# Side-chain changes in an antibody Fv against a DUF1330 protein

The target is a DUF1330 domain-containing protein from Hyphomicrobiales: MPKAYWVVTYRSVTNPAAWEAYAKLAKPAIAEAGGRFLALTQPAKVYESGMNQRVVLVEFDNLEKAIACHDTPGYAAALKALGTGNVERDLRIVEGAA

The starting antibody Fv is: VH: QVQLQQSGPELVRPGASVKMSCKASGYNFKYGPIHWVKQRPGQALEWIGMIFPRSGEETLNQKFRGKATLNVDKSSNTAYMQLSSLTSEDSAVYYCARLGKGAFYWGQGTTLTVSS VL: DIQMTQSPASLSASVGETVTITCRASENIYLALTWYQQKQGKSPQLLVYNADDLAEGVPSRFSGSGSGTQFSLKINSLQPEDFGGYFCQHATLKSTTFGGGTKLEVK

Backbone model:
């Protein structure tokens, strides 16, 4: 089965403390679900509509595990810590090329 | 609405096998694992294992290796559990459940009675 | 595997009393603890997730608290419908563990 990915791009982080609380819970939750961080960084370069904001790439063994990770109690707790209105981001889960 | 509809009660003899079902509706069955849980009368819940519908990947509690086998029919959105070599210790209510938004969502349970 | 230790195993109380049930995890589970109510002969019903978030439709007399390894469920001003079973759960994509359960009975 193809690998699968979380592709997360941030547009803004208006409350950095909330993001740090989220990350403290999200990283172990994602790791426990079998996620491997491929990137967790500012872009080295931006083009077109690209934003100079954090990008996160996480790899999973397959699509089912990538989707299920989002529904775990550990990740739900991380989302609670993030709250609402503290960041603006796009989180997409995709299946890799064969 | 997400629903898990389990098969009806079973009465079986010791040494036999039984297969029970858990039919999902109201969500995309392919992307979430289905869990199975045992509860004897007046006892705590025991996790049996889980199965991922798309891959068929099964994870069992070590206690249930050789006792339980989990399967899925993707075309009917149905998970199955087979219990083998039944004894009176297998008499229980068996639940299926799915994990969603940090919690289990449970089926109604299937009662298994193993009687000589 | 992570073990959940729940106490007490049984509890007698009167309508109007306040009770507390506890769960201890064998290692840090952060906020990833769920509480369920189970009436006799029924499937479990979600009460609390993320340690302290009430599920939709759950009365505010229920509250969860804790983090890390120590967690509590409190029921203020018990009502007749609150008697029954309660248990905690920690679930991951590798395994799921339940507390031993608490039977809450009318005194």
């Amino acid at each position: 089965m193809p690998k699968a990915y979380w592709v997360v791009t941030y547009r803004s982080v208006t409350n950095p403390a909330a993001w740090e609380a989220y990350a403290k819970l999200a990283k172990p939750a994602i790791a426990e679900a079998g996620g491997r961080f491929l990137a967790l960084t500012q872009p080295a370069k931006v083009y077109e509509s690209g934003m100079n904001q954090r990008v996160v790439l996480v790899e999973f063994d397959n699509l089912e595990k990538a989707i299920a990770c989002h529904d775990t109690p550990g990740y739900a707790a991380a989302l609670k810590a993030l709250g609402t209105g503290n960041v603006e981001r796009d989180l997409r889960i995709v299946e890799g090329a064969a | 609405q997400v629903q898990l509809q389990q098969s009806g009660p079973e009465l079986v003899r010791p040494g036999a096998s039984v297969k029970m079902s858990c039919k999902a509706s109201g969500y995309n069955f392919k992307y979430g694992p289905i869990h199975w849980v045992k509860q004897r009368p007046g006892q705590a819940l025991e996790w049996i294992g889980m199965i991922f519908p798309r891959s068929g990947e099964e994870t069992l509690n070590q206690k249930f290796r050789g006792k339980a086998t989990l399967n899925v029919d993707k075309s009917s959105n149905t998970a199955y559990m087979q219990l083998s070599s039944l004894t009176s210790e297998d008499s229980a209510v068996y639940y299926c459940a799915r994990l969603g938004k940090g919690a289990f969502y449970w089926g109604q349970g299937t009662t298994l009675t193993v009687s000589s | 595997d992570i073990q959940m230790t729940q106490s007490p195993a049984s509890l007698s109380a009167s309508v109007g009393e306040t009770v507390t049930i506890t769960c201890r995890a064998s290692e840090n589970i952060y906020l990833a603890l769920t509480w369920y109510q189970q009436k006799q002969g029924k499937s479990p019903q979600l009460l609390v997730y993320n340690a302290d978030d009430l599920a939709e439709g759950v009365p505010s007399r229920f509250s969860g608290s804790g983090s890390g390894t120590q967690f509590s469920l409190k029921i203020n001003s018990l009502q007749p419908e609150d008697f029954g079973g309660y248990f905690c759960q920690h679930a991951t994509l590798k395994s799921t563990t339940f507390g031993g359960g608490t039977k809450l009975e009318v005194k």

The site is mostly helical. It comprises residues from K24 to A33 and from L63 to K80, together with M1 and the strand residue E95. Binder residues carry the prefix H: for the heavy chain or L: for the light chain, and target residues have no prefix. Numbering is sequential along each chain.

In the starting design, CDR-H1 lies against L63 and I67, while CDR-H2 meets M1, E64, K65 and E95. CDR-H3 covers D71 to P73. The light chain also reaches P73 and extends to residues that include L25, E32, A68, A77 and K80.

All structures and binding effects here are computed, and none has been tested by experiment. Each mutant is made from, and compared with, the best design so far, called the template.

## L:A32→G

Predicted affinity decreases with L:A32→G in CDR-L1. The alanine methyl group rests on P73, which glycine hardly reaches, and L:N50 loses its hydrogen bond to the A77 backbone. Less packing and a more flexible loop may both contribute. The template keeps alanine.

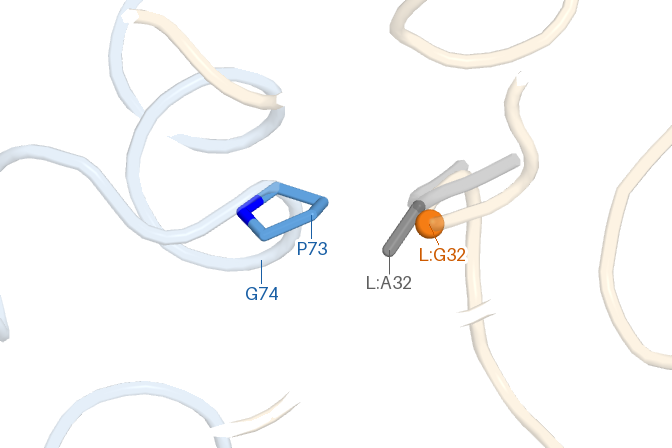
L:A32→G beside P73 and G74, with the old side chain in gray, the new in orange and target residues in blue, as in all close-ups. Each close-up shows one of several predicted models, with close polar atoms joined by dashes; only those that persist from model to model count as bonds in the text.

## H:L99→I

H:L99→I in CDR-H3 leaves predicted affinity about the same. Leucine lies against D71, T72 and P73, and isoleucine retains D71 and P73. A hydrophobic side chain of equal size apparently serves here even without the T72 contact. The change is not carried forward.

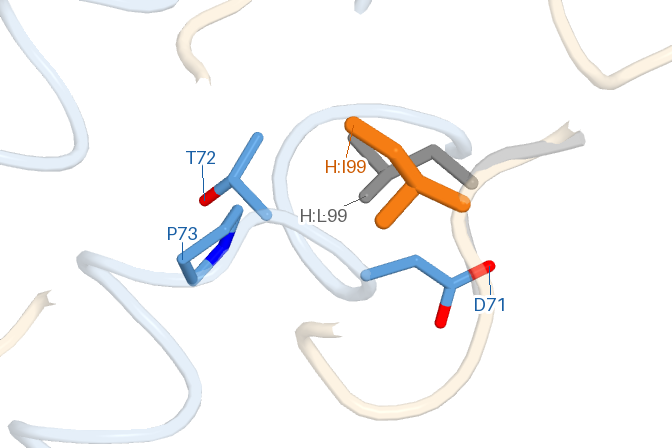
H:L99→I with target residues D71, T72 and P73.

## H:F52→G, H:S55→L and H:L99→I

Combining H:F52→G and H:S55→L in CDR-H2 with H:L99→I sharply decreases predicted affinity, so the template stands. In the template, H:F52 packs against E64 and K65, and H:S55 hydrogen bonds to E64 through both backbone and side chain. The mutant cannot be placed reliably on the target. Since H:L99→I alone is tolerated, removal of the aromatic ring, the hydroxyl or both is the likelier cause.

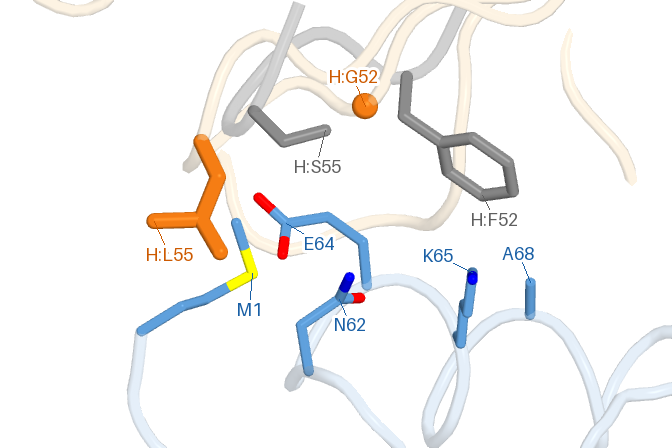
H:F52→G and H:S55→L near M1, E64, K65 and A68.

## L:A32→T

With L:A32→T, predicted affinity decreases, and the change is dropped. Threonine preserves the contact that alanine makes with P73, but nearby L:Y30 loses its packing against P28. The hydroxyl may be poorly suited to a position beside the nonpolar proline ring, or it may shift CDR-L1.

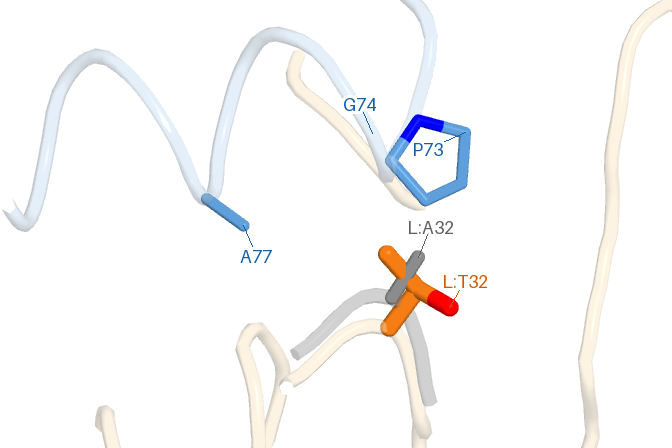
L:A32→T shown with P73, G74 and A77.

## L:A91→P

L:A91→P in CDR-L3 produces a large decrease in predicted affinity. Both residues touch P73, but in the mutant H:L99 leaves D71 and L:N50 no longer hydrogen bonds to the A77 backbone. Proline restricts the backbone and removes an amide hydrogen, so a distortion spreading to neighboring loops is plausible. Alanine is retained.

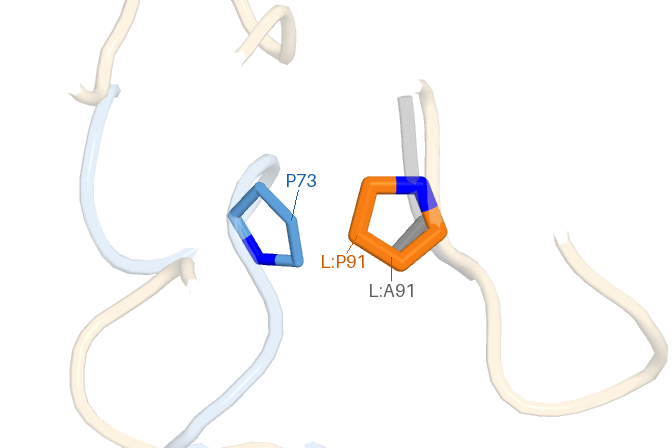
L:A91→P next to target residue P73.

## H:L99→D

The mutant H:L99→D shows decreased predicted affinity and is set aside. Where leucine covers D71, T72 and P73, aspartate makes no persistent contact, and the backbone hydrogen bond between H:G102 and D71 disappears. Taken with the tolerance for isoleucine, this suggests that the position needs nonpolar bulk. Repulsion from D71 may add to the cost.

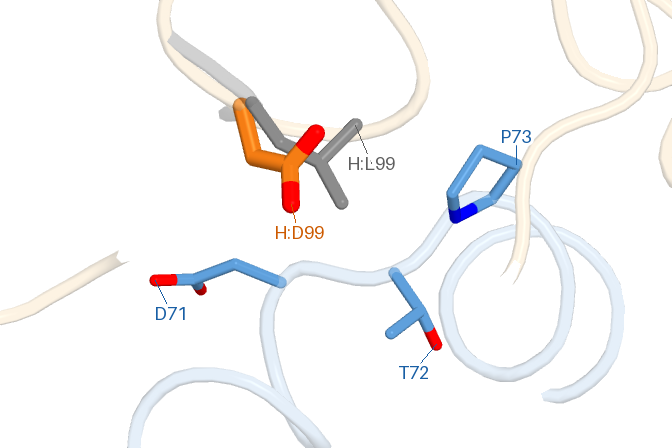
H:L99→D alongside D71, T72 and P73.

## H:F52→N, L:D52→E and L:K94→R

Predicted affinity decreases steeply when H:F52→N, L:D52→E and L:K94→R are made together, and none is kept. Beforehand, H:F52 rests on E64 and K65, L:D52 in CDR-L2 forms a salt bridge with K80, and L:K94 in CDR-L3 only grazes E32. The mutant's placement is too uncertain to assign contacts. Both light-chain changes conserve charge, which makes the lost ring a reasonable suspect, although its effect is not isolated.

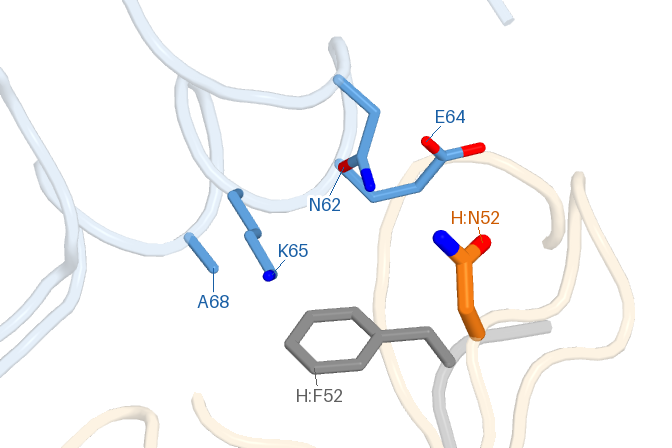
H:F52→N among N62, E64, K65 and A68.

## L:L31→I

L:L31→I in CDR-L1 increases predicted affinity, and this mutant becomes the template. Leucine contacts A77 in the starting design, while isoleucine contacts both A77 and K80. The two isomers are similarly hydrophobic, so the gain probably comes from shape. Branching closer to the backbone may fit better against A77 and the aliphatic part of K80.

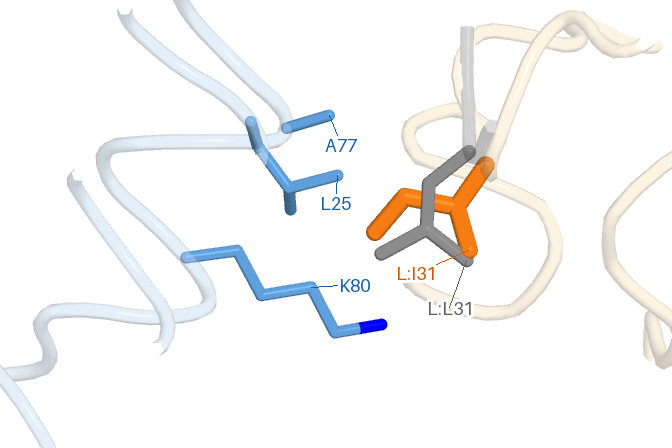
L:L31→I with L25, A77 and K80 of the target.

## H:S55→F, H:L99→Y and L:L93→E

Together, H:S55→F, H:L99→Y and L:L93→E greatly decrease predicted affinity. In the template, which is retained, H:S55 touches M1 and hydrogen bonds to E64, H:L99 covers D71 to P73, and L:L93 in CDR-L3 sits against A33, A68 and T72. No dependable binding geometry emerges for the mutant. Crowding by either new ring, or a charge on a largely nonpolar patch, could be responsible.

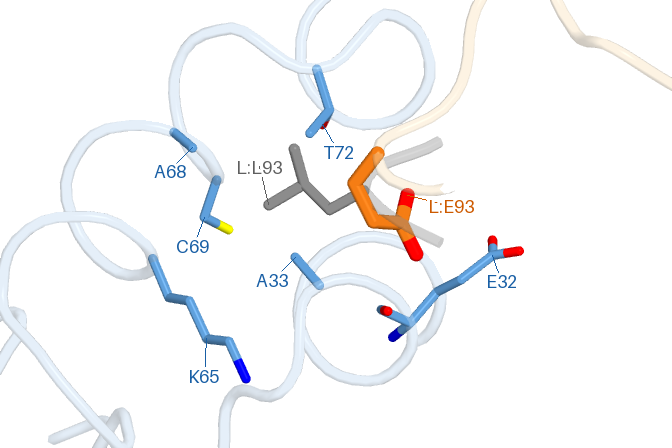
L:L93→E near E32, A33, A68 and T72.

## L:A32→V

Predicted affinity is essentially unchanged by L:A32→V. Valine keeps the P73 contact of alanine and adds one with G74. The position evidently has room for a branched nonpolar group, but the extra contact brings no clear benefit on this template, which keeps alanine.

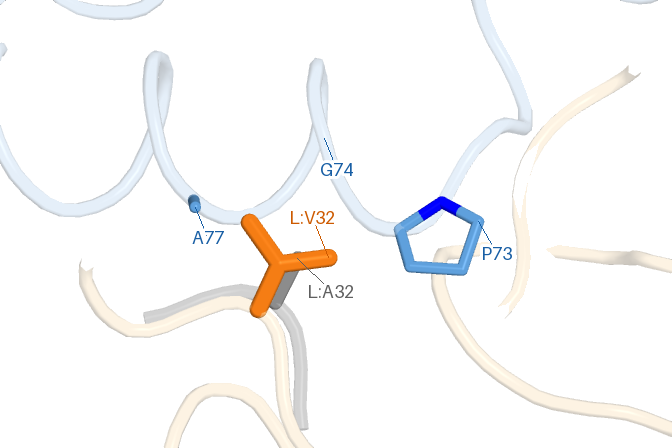
L:A32→V beside P73, G74 and A77.

## L:L93→N

A large decrease in predicted affinity follows L:L93→N, so leucine stays. Asparagine still meets A68 and T72 but loses A33, and H:L99 comes away from D71 and T72. The amide is close to leucine in size, which points to polarity as the problem. The methyl groups of the target's alanines offer it no hydrogen bonds to replace those it makes with water.

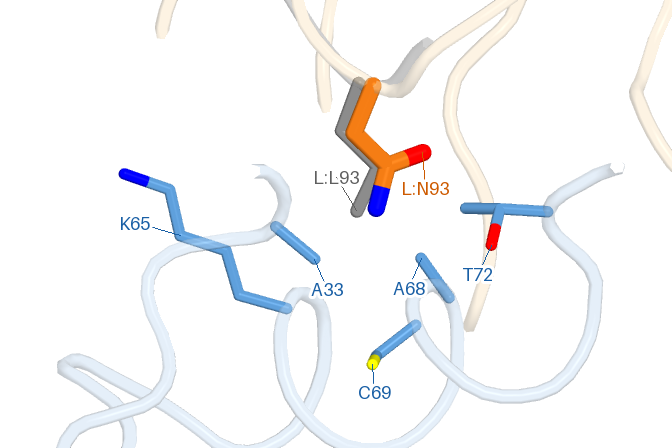
L:L93→N among A33, A68, C69 and T72.

## H:K30→L, H:K101→D and L:T92→K

The combination of H:K30→L, H:K101→D and L:T92→K increases predicted affinity, and all three changes enter the template. In CDR-H1, H:L30 only brushes E64, as the lysine does. In CDR-H3, H:K101 has marginal contact with D71 and A76, and its replacement puts a negative charge near D71, which is normally unfavorable. In CDR-L3, L:K92 packs against E32 as threonine does and may add electrostatic attraction, though no salt bridge is modeled.

Elsewhere, H:Y31 gains contact with E64 and H:P33 with A68, while H:L99 loses D71, L:N50 loses its packing against A76, and L:K94 approaches the like charge of K65. These mixed shifts do not clearly explain the increase, and no single change can be credited.

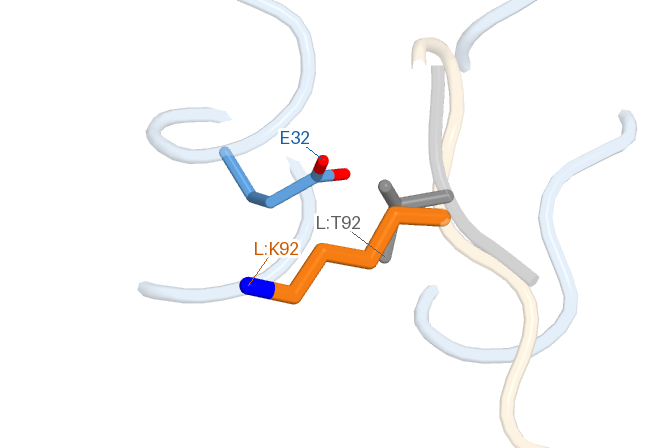
L:T92→K next to target residue E32.

## H:R54→Y

Predicted affinity decreases for H:R54→Y in CDR-H2. Tyrosine preserves the packing against M1 and E64 and the backbone hydrogen bond to E64, but it cannot form arginine's salt bridge with E95. That loss probably outweighs the contact that L:N50 regains with A76. The template keeps arginine.

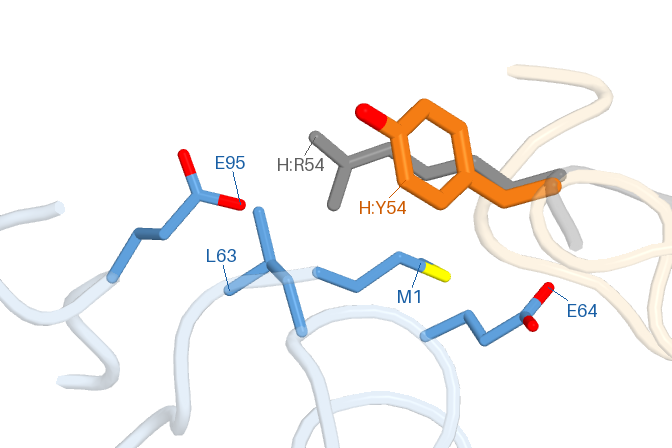
H:R54→Y with M1, L63, E64 and E95.

## H:E57→R

The charge reversal H:E57→R in CDR-H2 strongly decreases predicted affinity and is not adopted. Glutamate forms a salt bridge with K65, whereas arginine makes only a glancing contact with M1. H:Y31 also loses E64. The likely cause is that an attractive pairing gives way to a side chain that K65 repels.

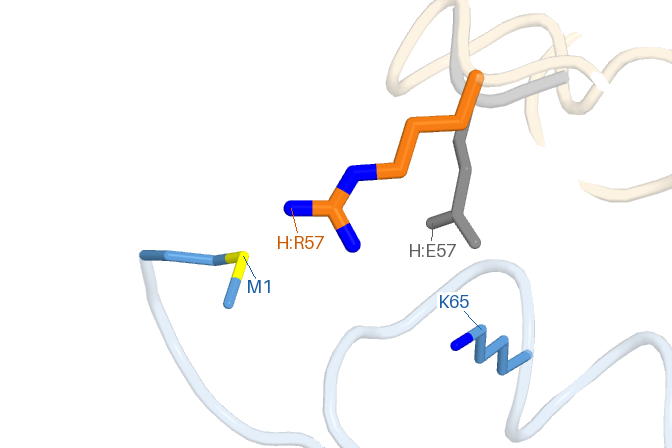
H:E57→R shown with M1 and K65.

## H:S55→F, L:A91→K and L:K92→G

With H:S55→F, L:A91→K and L:K92→G, predicted affinity decreases sharply, leaving the template as it is. The original residues contact M1 and E64, P73, and E32, respectively, but the mutant complex is too uncertain to interpret. The changes remove a hydrogen-bonding hydroxyl, put a long charged chain where a methyl group meets P73, and delete the side chain beside E32. Their effects cannot be separated.

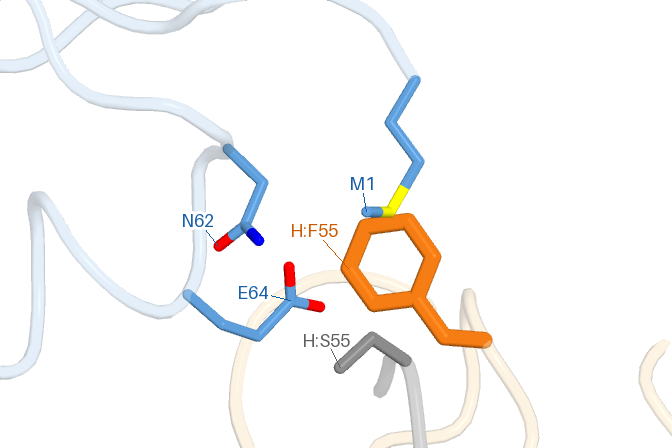
H:S55→F near M1, N62 and E64.

## L:A32→V on the current template

Made on the current template, L:A32→V increases predicted affinity and is carried forward. Valine again adds G74 to the P73 contact, while L:A91 loses its own contact with P73. The decreases with glycine and threonine suggest that this position prefers a compact, fully nonpolar side chain. Because valine is neutral before H:K30→L, H:K101→D and L:T92→K are present, its benefit appears to depend on the background, in a way the contacts do not explain.

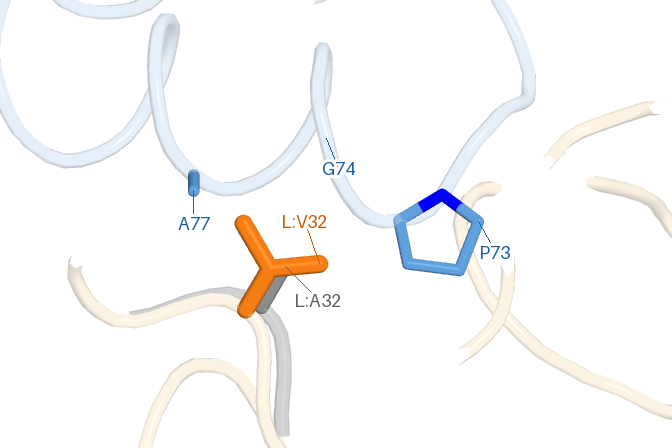
L:A32→V with target residues P73, G74 and A77.

## H:F52→R

H:F52→R causes a steep decrease in predicted affinity, and phenylalanine remains. The ring packs against E64 and K65, whereas arginine only skims these residues and A68. The backbone hydrogen bonds from H:R54 and H:S55 to E64 are lost, as is the contact of H:P33 with A68. The ring probably seats CDR-H2 for those bonds, consistent with the large decreases for the combinations containing glycine or asparagine here.

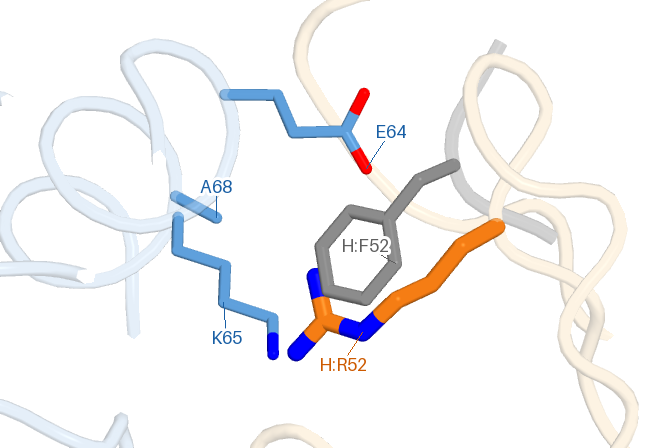
H:F52→R beside E64, K65 and A68.

## H:G100→R, L:I31→L and L:V32→A

Predicted affinity decreases greatly when H:G100→R in CDR-H3 accompanies the reversions L:I31→L and L:V32→A, so the template is unchanged. Arginine, like glycine, scarcely touches D71. L:A32 keeps P73 but loses G74. L:L31 retains both A77 and K80, so reaching K80 is not unique to isoleucine.

H:L99 regains D71 and T72, and H:D101 forms a backbone hydrogen bond to D71, while H:Y31 loses E64 and H:P33 loses A68. Undoing two favorable changes probably accounts for part of the decrease, but the share due to arginine is unknown.

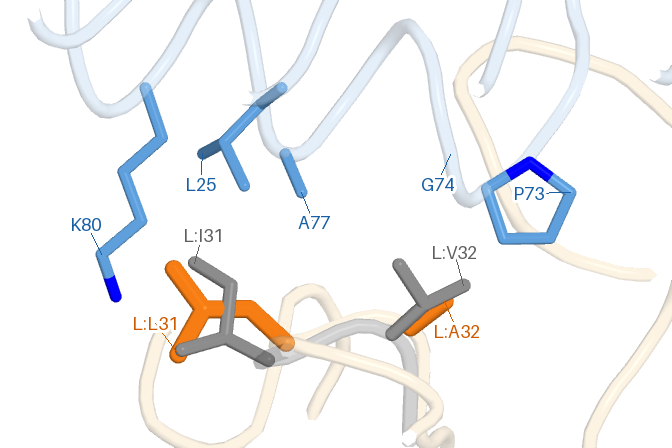
L:I31→L and L:V32→A with L25, P73, G74, A77 and K80.

## The final design

The best design carries H:K30→L, H:K101→D, L:L31→I, L:A32→V and L:T92→K. Its predicted affinity is far higher than that of the starting Fv, and its interface is modeled with confidence.

Its sequence is: VH: QVQLQQSGPELVRPGASVKMSCKASGYNFLYGPIHWVKQRPGQALEWIGMIFPRSGEETLNQKFRGKATLNVDKSSNTAYMQLSSLTSEDSAVYYCARLGDGAFYWGQGTTLTVSS VL: DIQMTQSPASLSASVGETVTITCRASENIYIVLTWYQQKQGKSPQLLVYNADDLAEGVPSRFSGSGSGTQFSLKINSLQPEDFGGYFCQHAKLKSTTFGGGTKLEVK

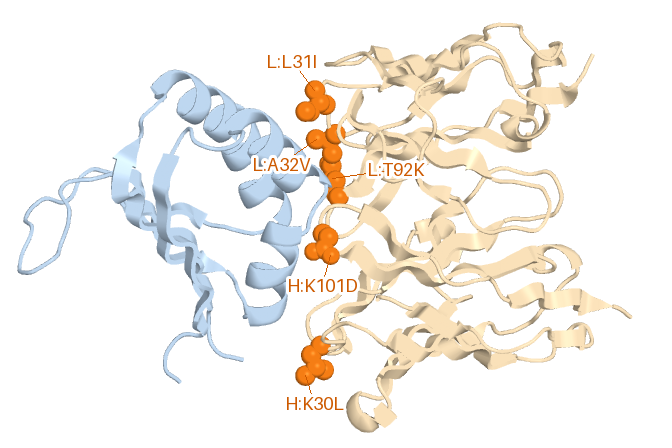
The whole final complex, with the target in pale blue, the binder in pale orange and side chains that differ from the start as orange spheres.

## What the predictions favor

Around E64 and K65, the predictions favor a CDR-H2 that combines aromatic packing with complementary charges. H:F52 supplies the ring, H:R54 a positive partner for E95 and H:E57 a negative partner for K65. The small hydroxyl side chain of H:S55 hydrogen bonds to E64, although bulkier replacements are tested only in combinations.

Across the nonpolar parts of the site, the predictions favor aliphatic side chains: leucine at L:93 against A33, A68 and T72, leucine or isoleucine at H:99 against P73, and isoleucine at L:31 against A77 and K80. At L:32, valine reaches P73 and G74 and matches or exceeds alanine, depending on the background. L:D52 and L:D53 provide salt bridges to K80, though neither is tested alone, and H:L30, H:D101 and L:K92 are supported only as a set.

To preserve predicted affinity, a design should avoid removing the ring at H:52, breaking the salt bridges of CDR-H2, or placing proline at L:91 or glycine at L:32. It should also avoid polar replacements at L:32, L:93 and H:99, even when they are similar in size to the nonpolar residues that fit there.